A nanobody against a CHC2 zinc finger domain-containing protein

The target is a CHC2 zinc finger domain-containing protein from Brevibacillus laterosporus, and the sequence may cover just one of its domains.

Target sequence: MRDQLSVEDVKMNVDILDVIQEYVILRKSGRNYVGLCPFHSEKTGSFNVNQQEQFFKCFGCGEGGVVFTFLMKITSEPFAVVLKMLRERQENGIKRVTEGSIKKSTKKLPDKELHQISTSLA

Starting nanobody, numbered sequentially along the chain: QVQLQESGGGLVQAGGSLRLSCVASGRTLGGDMMVWFRQAPGKERKFVAAIDDDATNYAESVKGRFTISRDNAKNTVHLQMNSLKPEDTAVYYCHSFRWSTRPDYWGKGTQVTVSS

Co-folded model of the target and the binder:
């Protein structure tokens, strides 16, 4: 039960676009964001991120899924590790905001949070 | 239930042109991302072109030669193929992609053969 609730908390509070932008240069194209797929070596911008659906799809290599799918693939880590990484991203974002000064009801991902996630994945 | 039917394939000489059509039945295409794939003999199915609303995207190997378009009034997607090369020889598949994990739909394919 606790692990299942943690997964849903992460899914609801993590924006796949913000996570993927740490790895892929994306540009808006219609209702999607498009870039070069990090999973195969074509020059085609066939890697798509739909922010509304919180889903990615590459038509070049067929990879697709949710934020956990992406992180498991790009880091080569199992689901449990990826879940922990994303949980720590949320907690570090909350801690930074409250440590700054004024307490705010925000789980938003500031620029510093994105840099921290990038560092912890290395 | 969505059914996709491709047409417009055939035999053409290198440098020639063909226009593929994909007609959908069962529901309108307006909410889907429409994709053309191709599969050469003994090869994996490869991305060719996609259209989502007005946004288009092409494989590098066809950029500048192929144009994907959509006619919502006829519930049809087209692939205009110009300056065809023998390397373009393949079965071309129309694909209706739905965002999320829900099942996609595929056409049965149409053969394109480009002779040198």
């Amino acid at each position: 039960m606790r692990d299942q609730l943690s997964v849903e908390d992460v899914k609801m509070n993590v924006d796949i676009l913000d996570v993927i932008q740490e790895y892929v240069i994306l540009r808006k194209s219609g209702r999607n964001y498009v870039g070069l797929c990090p999973f195969h070596s074509e020059k085609t911008g066939s890697f798509n991120v739909n922010q509304q659906e919180q889903f990615f799809k590459c038509f070049g290599c067929g990879e697709g899924g949710v934020v956990f799918t992406f992180l498991m693939k790009i880091t080569s880590e199992p689901f449990a590790v990826v879940l922990k990484m994303l949980r720590e991203r949320q907690e570090n974002g909350i801690k930074r905001v409250t440590e700054g000064s004024i307490k705010k009801s925000t789980k938003k991902l500031p620029d510093k949070e994105l840099h921290q996630i990038s560092t912890s994945l290395a | 239930q969505v059914q996709l039917q491709e047409s417009g394939g055939g035999l053409v000489q290198a440098g020639g042109s063909l226009r593929l059509s994909c007609v959908a039945s069962g529901r309108t295409l307006g909410g889907d991302m429409m994709v053309w794939f191709r599969q050469a003999p003994g090869k994996e199915r490869k991305f060719v072109a996609a259209i989502d609303d007005d946004a288009t995207n092409y494989a590098e190997s066809v950029k500048g030669r192929f144009t994907i378009s959509r006619d919502n009034a006829k519930n049809t997607v087209h692939l205009q193929m110009n300056s065809l090369k023998p390397e373009d020889t393949a079965v071309y598949y129309c694909h209706s992609f739905r965002w999320s994990t829900r099942p996609d739909y595929w056409g049965k394919g149409t053969q394109v053969t480009v002779s040198s």

All structures here are computed, and the effect of each swap is inferred from how a predictive model rates the interface, with nothing measured by experiment.

The first round puts serine in place of the binder's Phe97, in CDR3. The variant is less likely to bind, by the model. In the parent, the best design so far, the phenyl ring lies against the target's Lys57 and Phe59. With serine the model cannot settle on a pose, so the new contacts are unknown. A small polar side chain presumably cannot cover the lysine's hydrocarbon stem and the neighboring ring, and Phe97 stays.

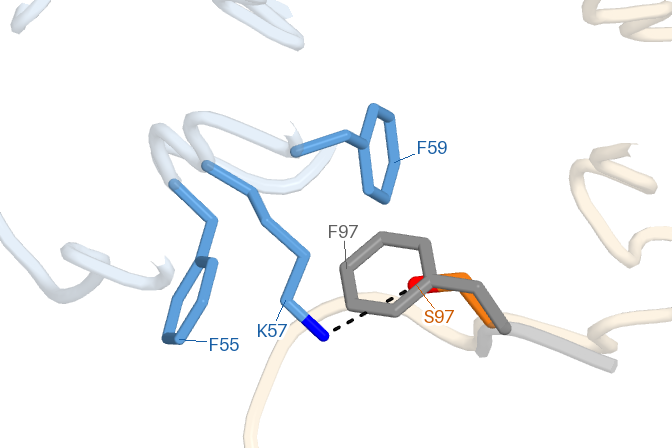
Serine in place of the binder's Phe97, near target Phe55, Lys57 and Phe59, with the old side chain in gray, the new one in orange and target residues in blue. Each close-up shows one of several predicted models, with close polar atoms joined by dashes; some don't hold up in repeat predictions, and the text doesn't count them.

Next comes asparagine in place of the binder's Asp52, in CDR2. The predicted effect is neutral. The aspartate rests against the target's Arg31, forms a salt bridge with it and hydrogen-bonds to target Asn32. Asparagine, similar in shape but uncharged, only grazes those residues and target Ser29. The charge pair therefore seems to be worth little, perhaps because water competes for it. The parent is unchanged.

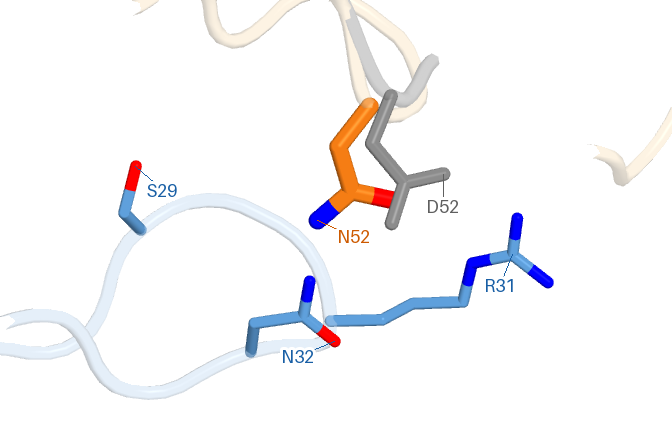
Asparagine in place of the binder's Asp52, with target Ser29, Arg31 and Asn32.

Glycine in place of the binder's Ala55, also in CDR2, leaves the design about as likely to bind, by the model. Either residue just brushes the target's Ser29 and Gly30, so the methyl group has little to lose. Nearby, binder Asp52 trades its salt bridge with target Arg31 for a hydrogen bond to that residue's backbone, binder Asp53 settles against the same arginine, and binder Met33 reaches target Asn48. These shifts bring no net gain, and alanine is retained.

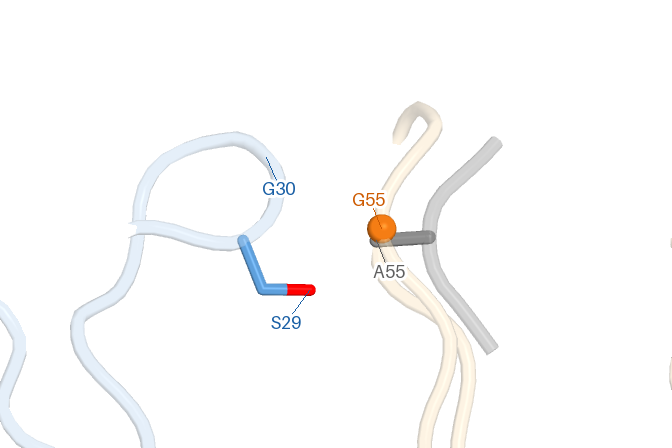
Glycine in place of the binder's Ala55, with target Ser29 and Gly30.

The fourth round tries proline in place of the binder's Asn57, in CDR2. This is predicted to destabilize the complex severely. The asparagine hydrogen-bonds to the backbone of the target's Gly45, whereas the proline variant has no reliable pose. Proline offers no hydrogen-bond donor and restricts the backbone, so it may both remove a polar link and distort this end of the loop. The swap is dropped.

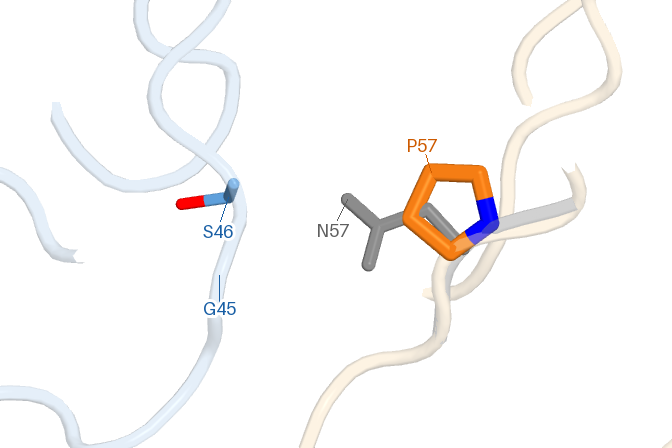
Proline in place of the binder's Asn57, with the variant laid onto the parent's pose beside target Gly45 and Ser46.

With alanine in place of the binder's Val35, in CDR1, the predicted effect is negligible. Valine touches the ring of the target's Phe59, while the shorter alanine makes no consistent contact. Elsewhere, binder Asp104 gains a salt bridge to target Lys57. Either that compensates, or valine contributes little because other binder residues also surround Phe59. The parent keeps its valine.

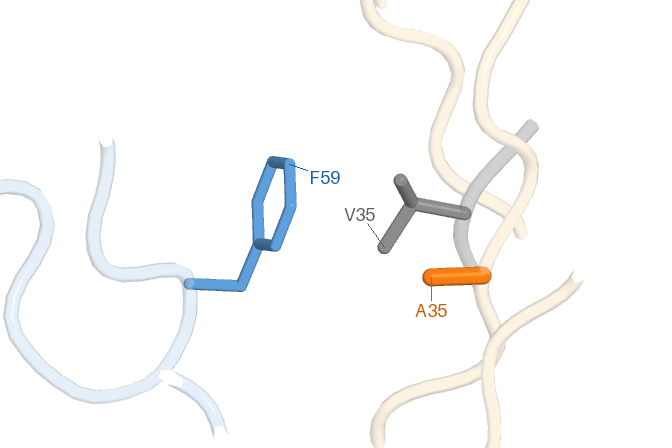
Alanine in place of the binder's Val35, with target Phe59.

Isoleucine in place of the same Val35 is predicted neither to stabilize nor to destabilize the complex. It meets the target's Phe59 as valine does, and a hydrogen bond from the backbone of binder Gly31 to target Arg31 disappears. There seems to be room for an extra carbon here, but no reward for it, and the swap is not adopted.

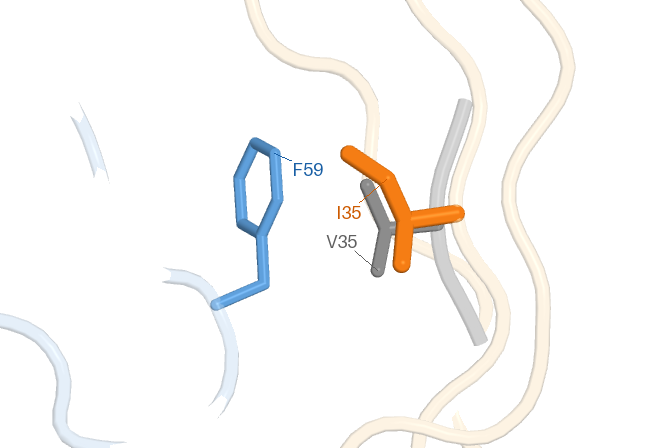
Isoleucine in place of the binder's Val35, with target Phe59.

Round seven returns to CDR3 with tryptophan in place of the binder's Phe97. By the model, binding is about as likely as before. The indole covers the same target residues as the phenyl ring, Lys57 and Phe59, and the backbone bond from binder Gly31 to target Arg31 is again absent. Set beside the serine result, this suggests that the site needs a large hydrophobic face and that phenylalanine already supplies enough. Phe97 remains.

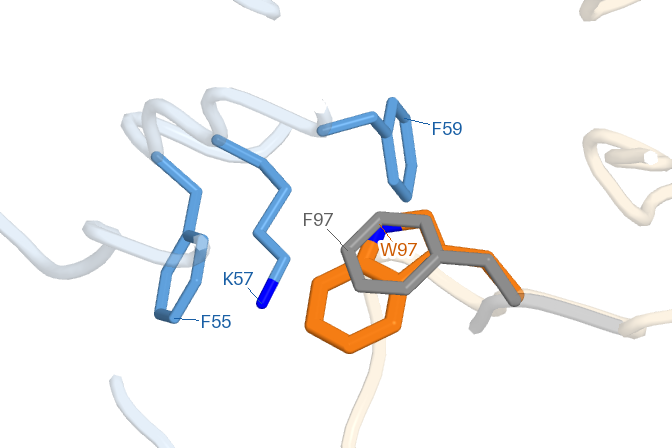
Tryptophan in place of the binder's Phe97, with the parent laid onto the new pose beside target Phe55, Lys57 and Phe59.

Leucine in place of the binder's Gly31, in CDR1, has no appreciable predicted effect. Glycine's backbone hydrogen bond to the target's Arg31 gives way to a glancing touch on that residue. The leucine apparently finds no hydrophobic surface to cover, and the lost bond seems dispensable. The parent stands.

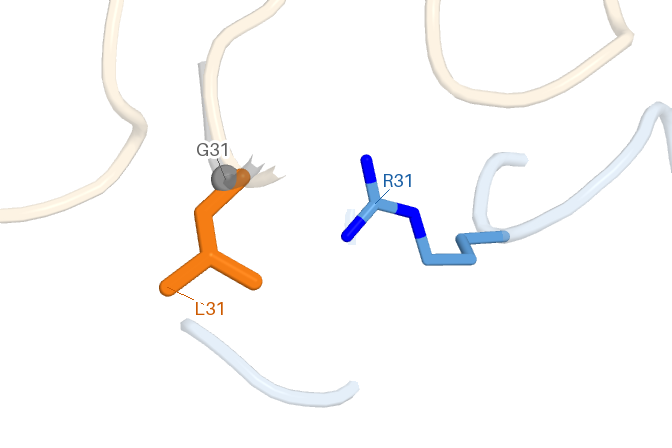
Leucine in place of the binder's Gly31, with the parent laid onto the new pose beside target Arg31.

The ninth round puts proline in place of that same Gly31, and the predicted effect is neutral. Here the backbone hydrogen bond to the target's Arg31 survives, as it can if the carbonyl oxygen is the acceptor. Flexible, bulky and rigid residues all fare alike at this position, which suggests a permissive edge of the interface. Glycine is kept.

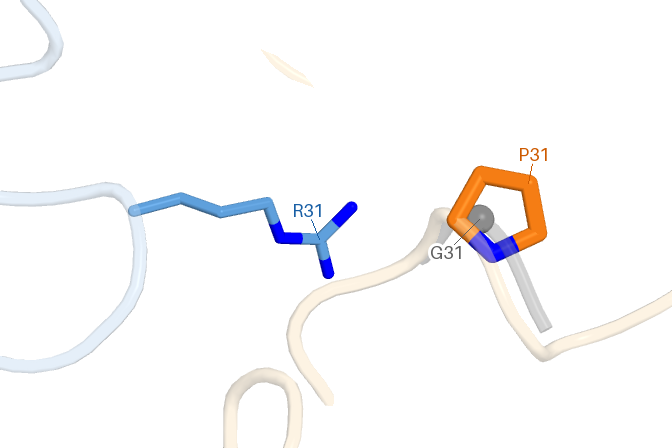
Proline in place of the binder's Gly31, with target Arg31.

Glutamine in place of the binder's Asn57, in CDR2, makes the design much more likely to bind, by the model. The amide, now one methylene farther out, hydrogen-bonds to the target's Asn48 instead of the backbone of target Gly45. The adjoining stretch of the binder also engages: the backbone of Tyr58 hydrogen-bonds to target Thr44, and Glu60 lies against target Lys43. The dispensable bond from binder Gly31 to target Arg31 is lost. The extra reach probably lets the amide find a better partner while its neighbors settle onto the target's loop. This variant becomes the parent.

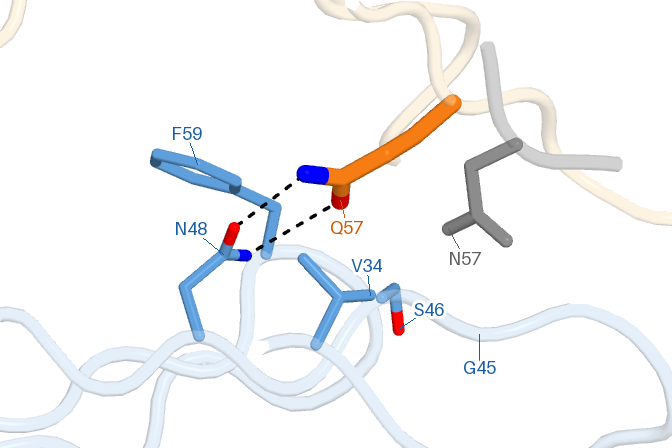
Glutamine in place of the binder's Asn57, with target Val34, Gly45, Ser46, Asn48 and Phe59.

On this new parent, round eleven tests tryptophan in place of the binder's Val35. The predicted effect is strongly negative. Valine sits against the target's Phe59, but with tryptophan no dependable pose emerges. Since alanine and isoleucine are tolerated, the likely cause is bulk, with the indole taking up space that the target's ring needs. Valine stays.

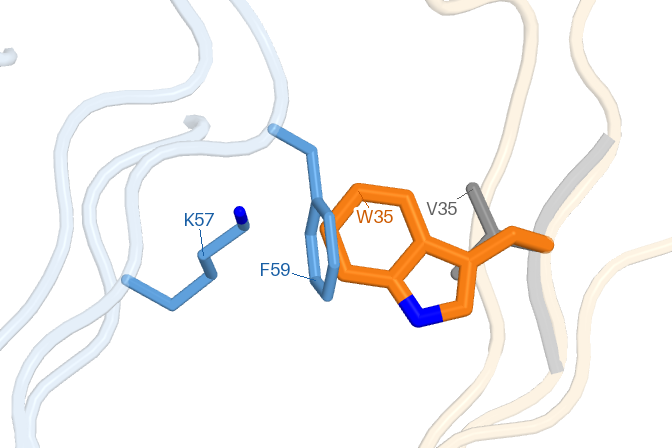
Tryptophan in place of the binder's Val35, with the variant laid onto the parent's pose beside target Lys57 and Phe59.

Leucine in place of the binder's Met33, in CDR1, is predicted to destabilize the complex. Both side chains contact the target's Phe59. With leucine, however, binder Ala50 loses the contact it makes with that ring in the parent, while binder Asp52 comes to rest against target Arg31. Leucine is shorter than methionine and branched, and its shape may seat the ring less well among the surrounding binder residues. The swap is discarded.

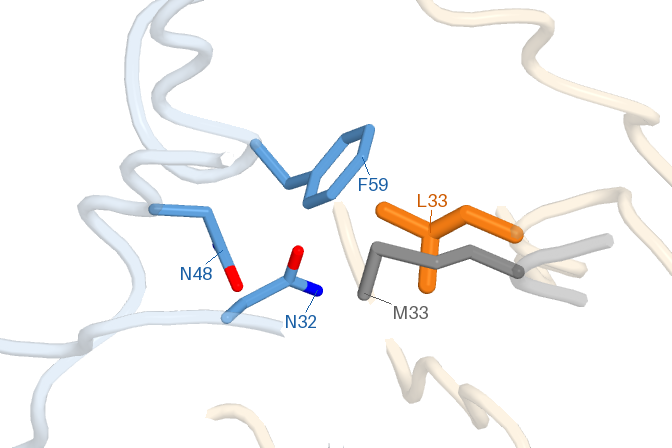
Leucine in place of the binder's Met33, with target Asn32, Asn48 and Phe59.

Round thirteen places alanine in the position of the binder's Ser100, in CDR3. The design is no more or less likely to bind, by the model. Serine skims the target's Glu53, whereas alanine leans on target Phe55. A methyl group suits an aromatic neighbor, but the contact is probably too small to matter. Serine is retained.

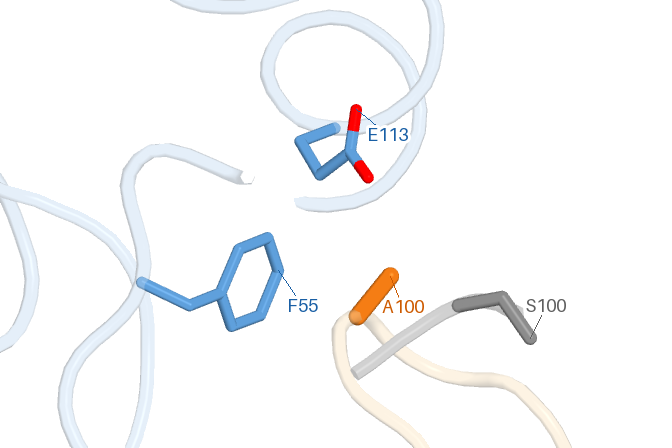
Alanine in place of the binder's Ser100, with the parent laid onto the new pose beside target Phe55 and Glu113.

For tyrosine in place of the binder's Val35, the model predicts a large destabilization of the complex. Valine's contact with the target's Phe59 is replaced by no pose that can be trusted. Both aromatic residues tried here fare badly while the smaller aliphatic ones are tolerated, which supports the idea of a size limit next to Phe59. The parent is unchanged.

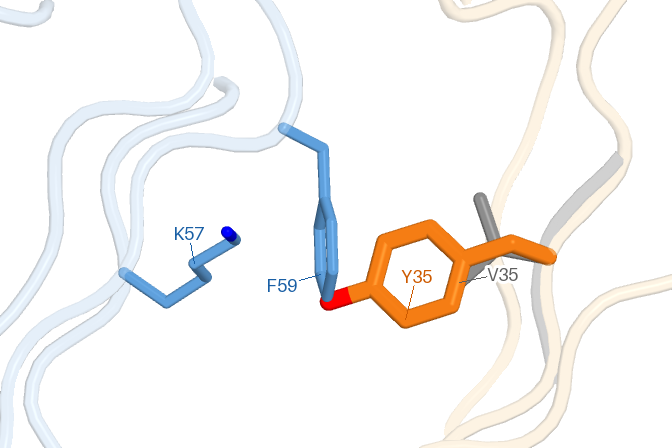
Tyrosine in place of the binder's Val35, with the variant laid onto the parent's pose beside target Lys57 and Phe59.

Next is glutamate in place of the binder's Asp32, in CDR1, and its predicted effect is neutral. Each acid makes only marginal contact with the target's Arg31. Lengthening the side chain produces no salt bridge, so the carboxylate probably stays mostly in water. Aspartate remains.

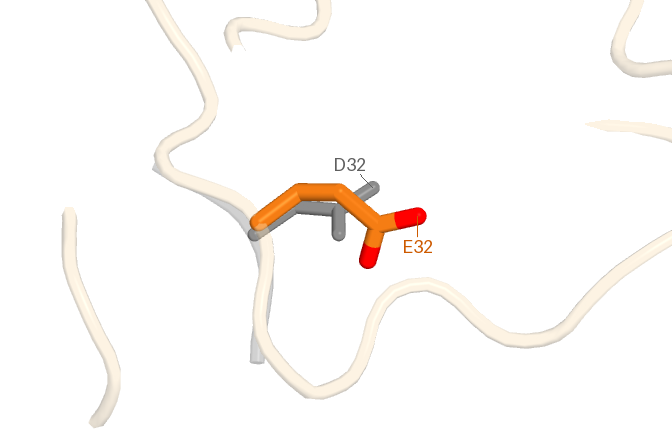
Glutamate in place of the binder's Asp32, with no target residue near enough to be drawn.

Proline in place of the binder's Ala50, in CDR2, makes binding less likely, by the model. Proline touches the target's Phe59 just as alanine does, but other contacts shift. Binder Asp52 loses its salt bridge to target Arg31, and binder Trp99 leaves target Asn48, although binder Glu60 gains a hydrogen bond to target Thr44. The salt bridge has proved expendable before, so a likelier explanation is that proline strains the local backbone and disturbs the wider fit. Alanine is kept.

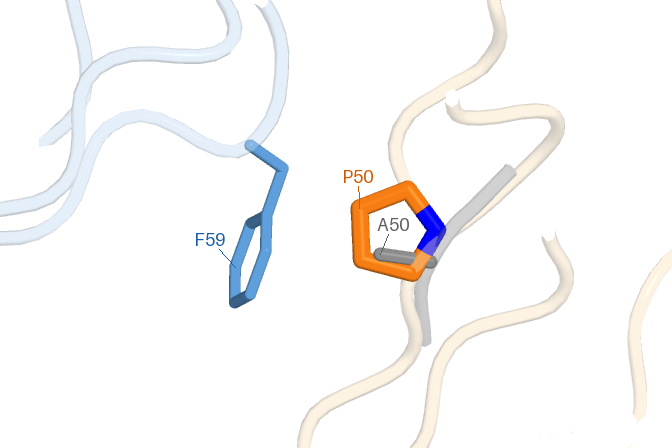
Proline in place of the binder's Ala50, with target Phe59.

Round seventeen tries phenylalanine in place of the binder's Met33. The predicted effect is positive. Methionine's contact is with the target's Phe59, and the phenyl ring keeps it while also lying against target Asn32 and Asn48. A broad, flat side chain can meet both an aromatic ring and planar amides. Given the result with leucine, shape and reach seem to count for more than hydrophobicity alone. This variant, with Phe33 and Gln57, is now the parent.

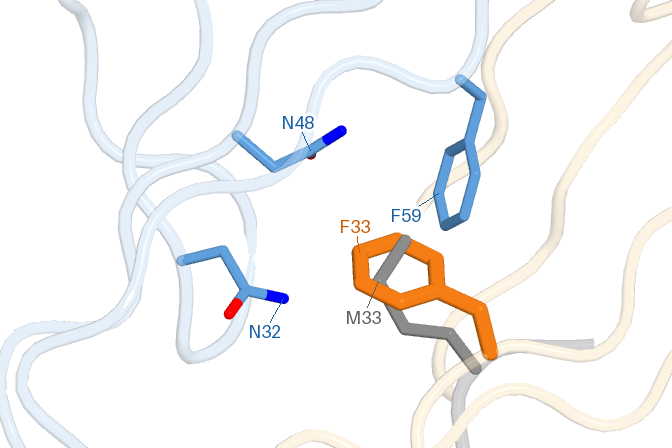
Phenylalanine in place of the binder's Met33, with target Asn32, Asn48 and Phe59.

The following round puts asparagine back in place of the binder's Gln57. The design becomes far less likely to bind, by the model. The shorter amide gives up the target's Asn48 and returns to the backbone of target Gly45. Binder Tyr58 loses its backbone bond to target Thr44, binder Phe33 leaves target Asn32, and binder Ala50 leaves target Phe59. Glutamine thus matters with either methionine or phenylalanine at position 33, apparently because it helps align the surrounding contacts. Gln57 stays.

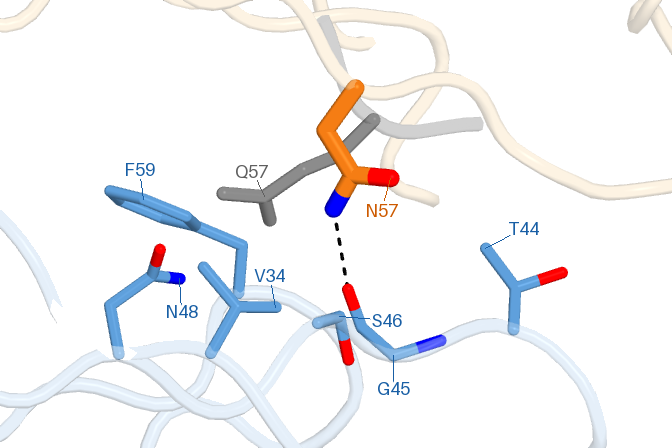
Asparagine in place of the binder's Gln57, with target Val34, Thr44, Gly45, Ser46, Asn48 and Phe59.

With serine in place of the binder's Ala55, the predicted stability of the complex is essentially unchanged. Alanine only brushes the target's Ser29 and Gly30, while the new hydroxyl hydrogen-bonds to Ser29. At the rim of an interface, such a bond may merely replace one to water, which would fit the equally neutral result for glycine. The swap is not carried forward.

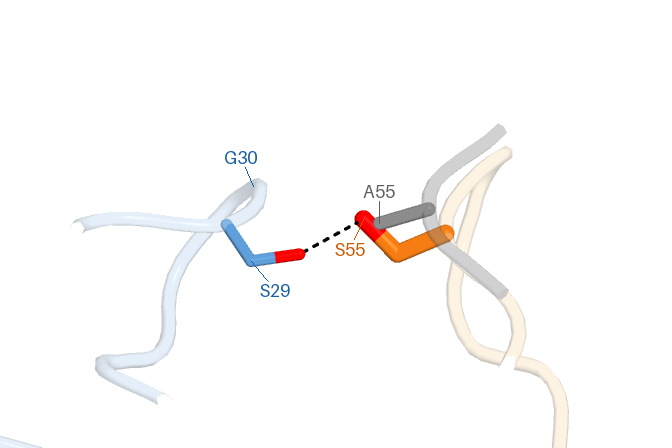
Serine in place of the binder's Ala55, with target Ser29 and Gly30.

The best design overall carries phenylalanine in place of Met33 and glutamine in place of Asn57. By the model, it is much more likely to bind than the starting nanobody, and its interface is predicted with confidence.

Final nanobody: QVQLQESGGGLVQAGGSLRLSCVASGRTLGGDFMVWFRQAPGKERKFVAAIDDDATQYAESVKGRFTISRDNAKNTVHLQMNSLKPEDTAVYYCHSFRWSTRPDYWGKGTQVTVSS

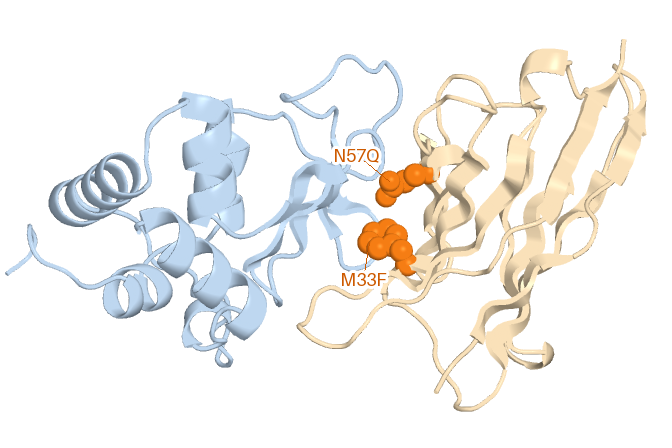
The whole final complex, with the target in pale blue, the binder in pale orange and the side chains that differ from the start as orange spheres.

The predictions favor a binder that encloses the target's Phe59 with well-fitted nonpolar side chains. On the binder, this means phenylalanine at 33, which also reaches target Asn32 and Asn48, and a large aromatic residue at 97, which also covers target Lys57. Position 35 should stay small and aliphatic, and alanine suits position 50. Binder Phe47 adjoins target Ser46 and Phe59, and binder Trp99 spreads across target Asn48, Asn50, Glu53, Phe55, Phe56 and Lys57, but neither is varied, so their importance is inferred from contacts alone.

The strongest predicted preference for a new residue is glutamine at binder position 57, long enough to hydrogen-bond to target Asn48, with binder Tyr58 and Glu60 lying along the target's loop at Lys43 and Thr44. The swaps tried at binder positions 31, 32, 52, 55 and 100 make little difference, even when they add or remove a polar bond. The predictions argue against aromatic bulk at 35, leucine at 33, serine at 97, proline at 50 or 57, and the shorter asparagine at 57.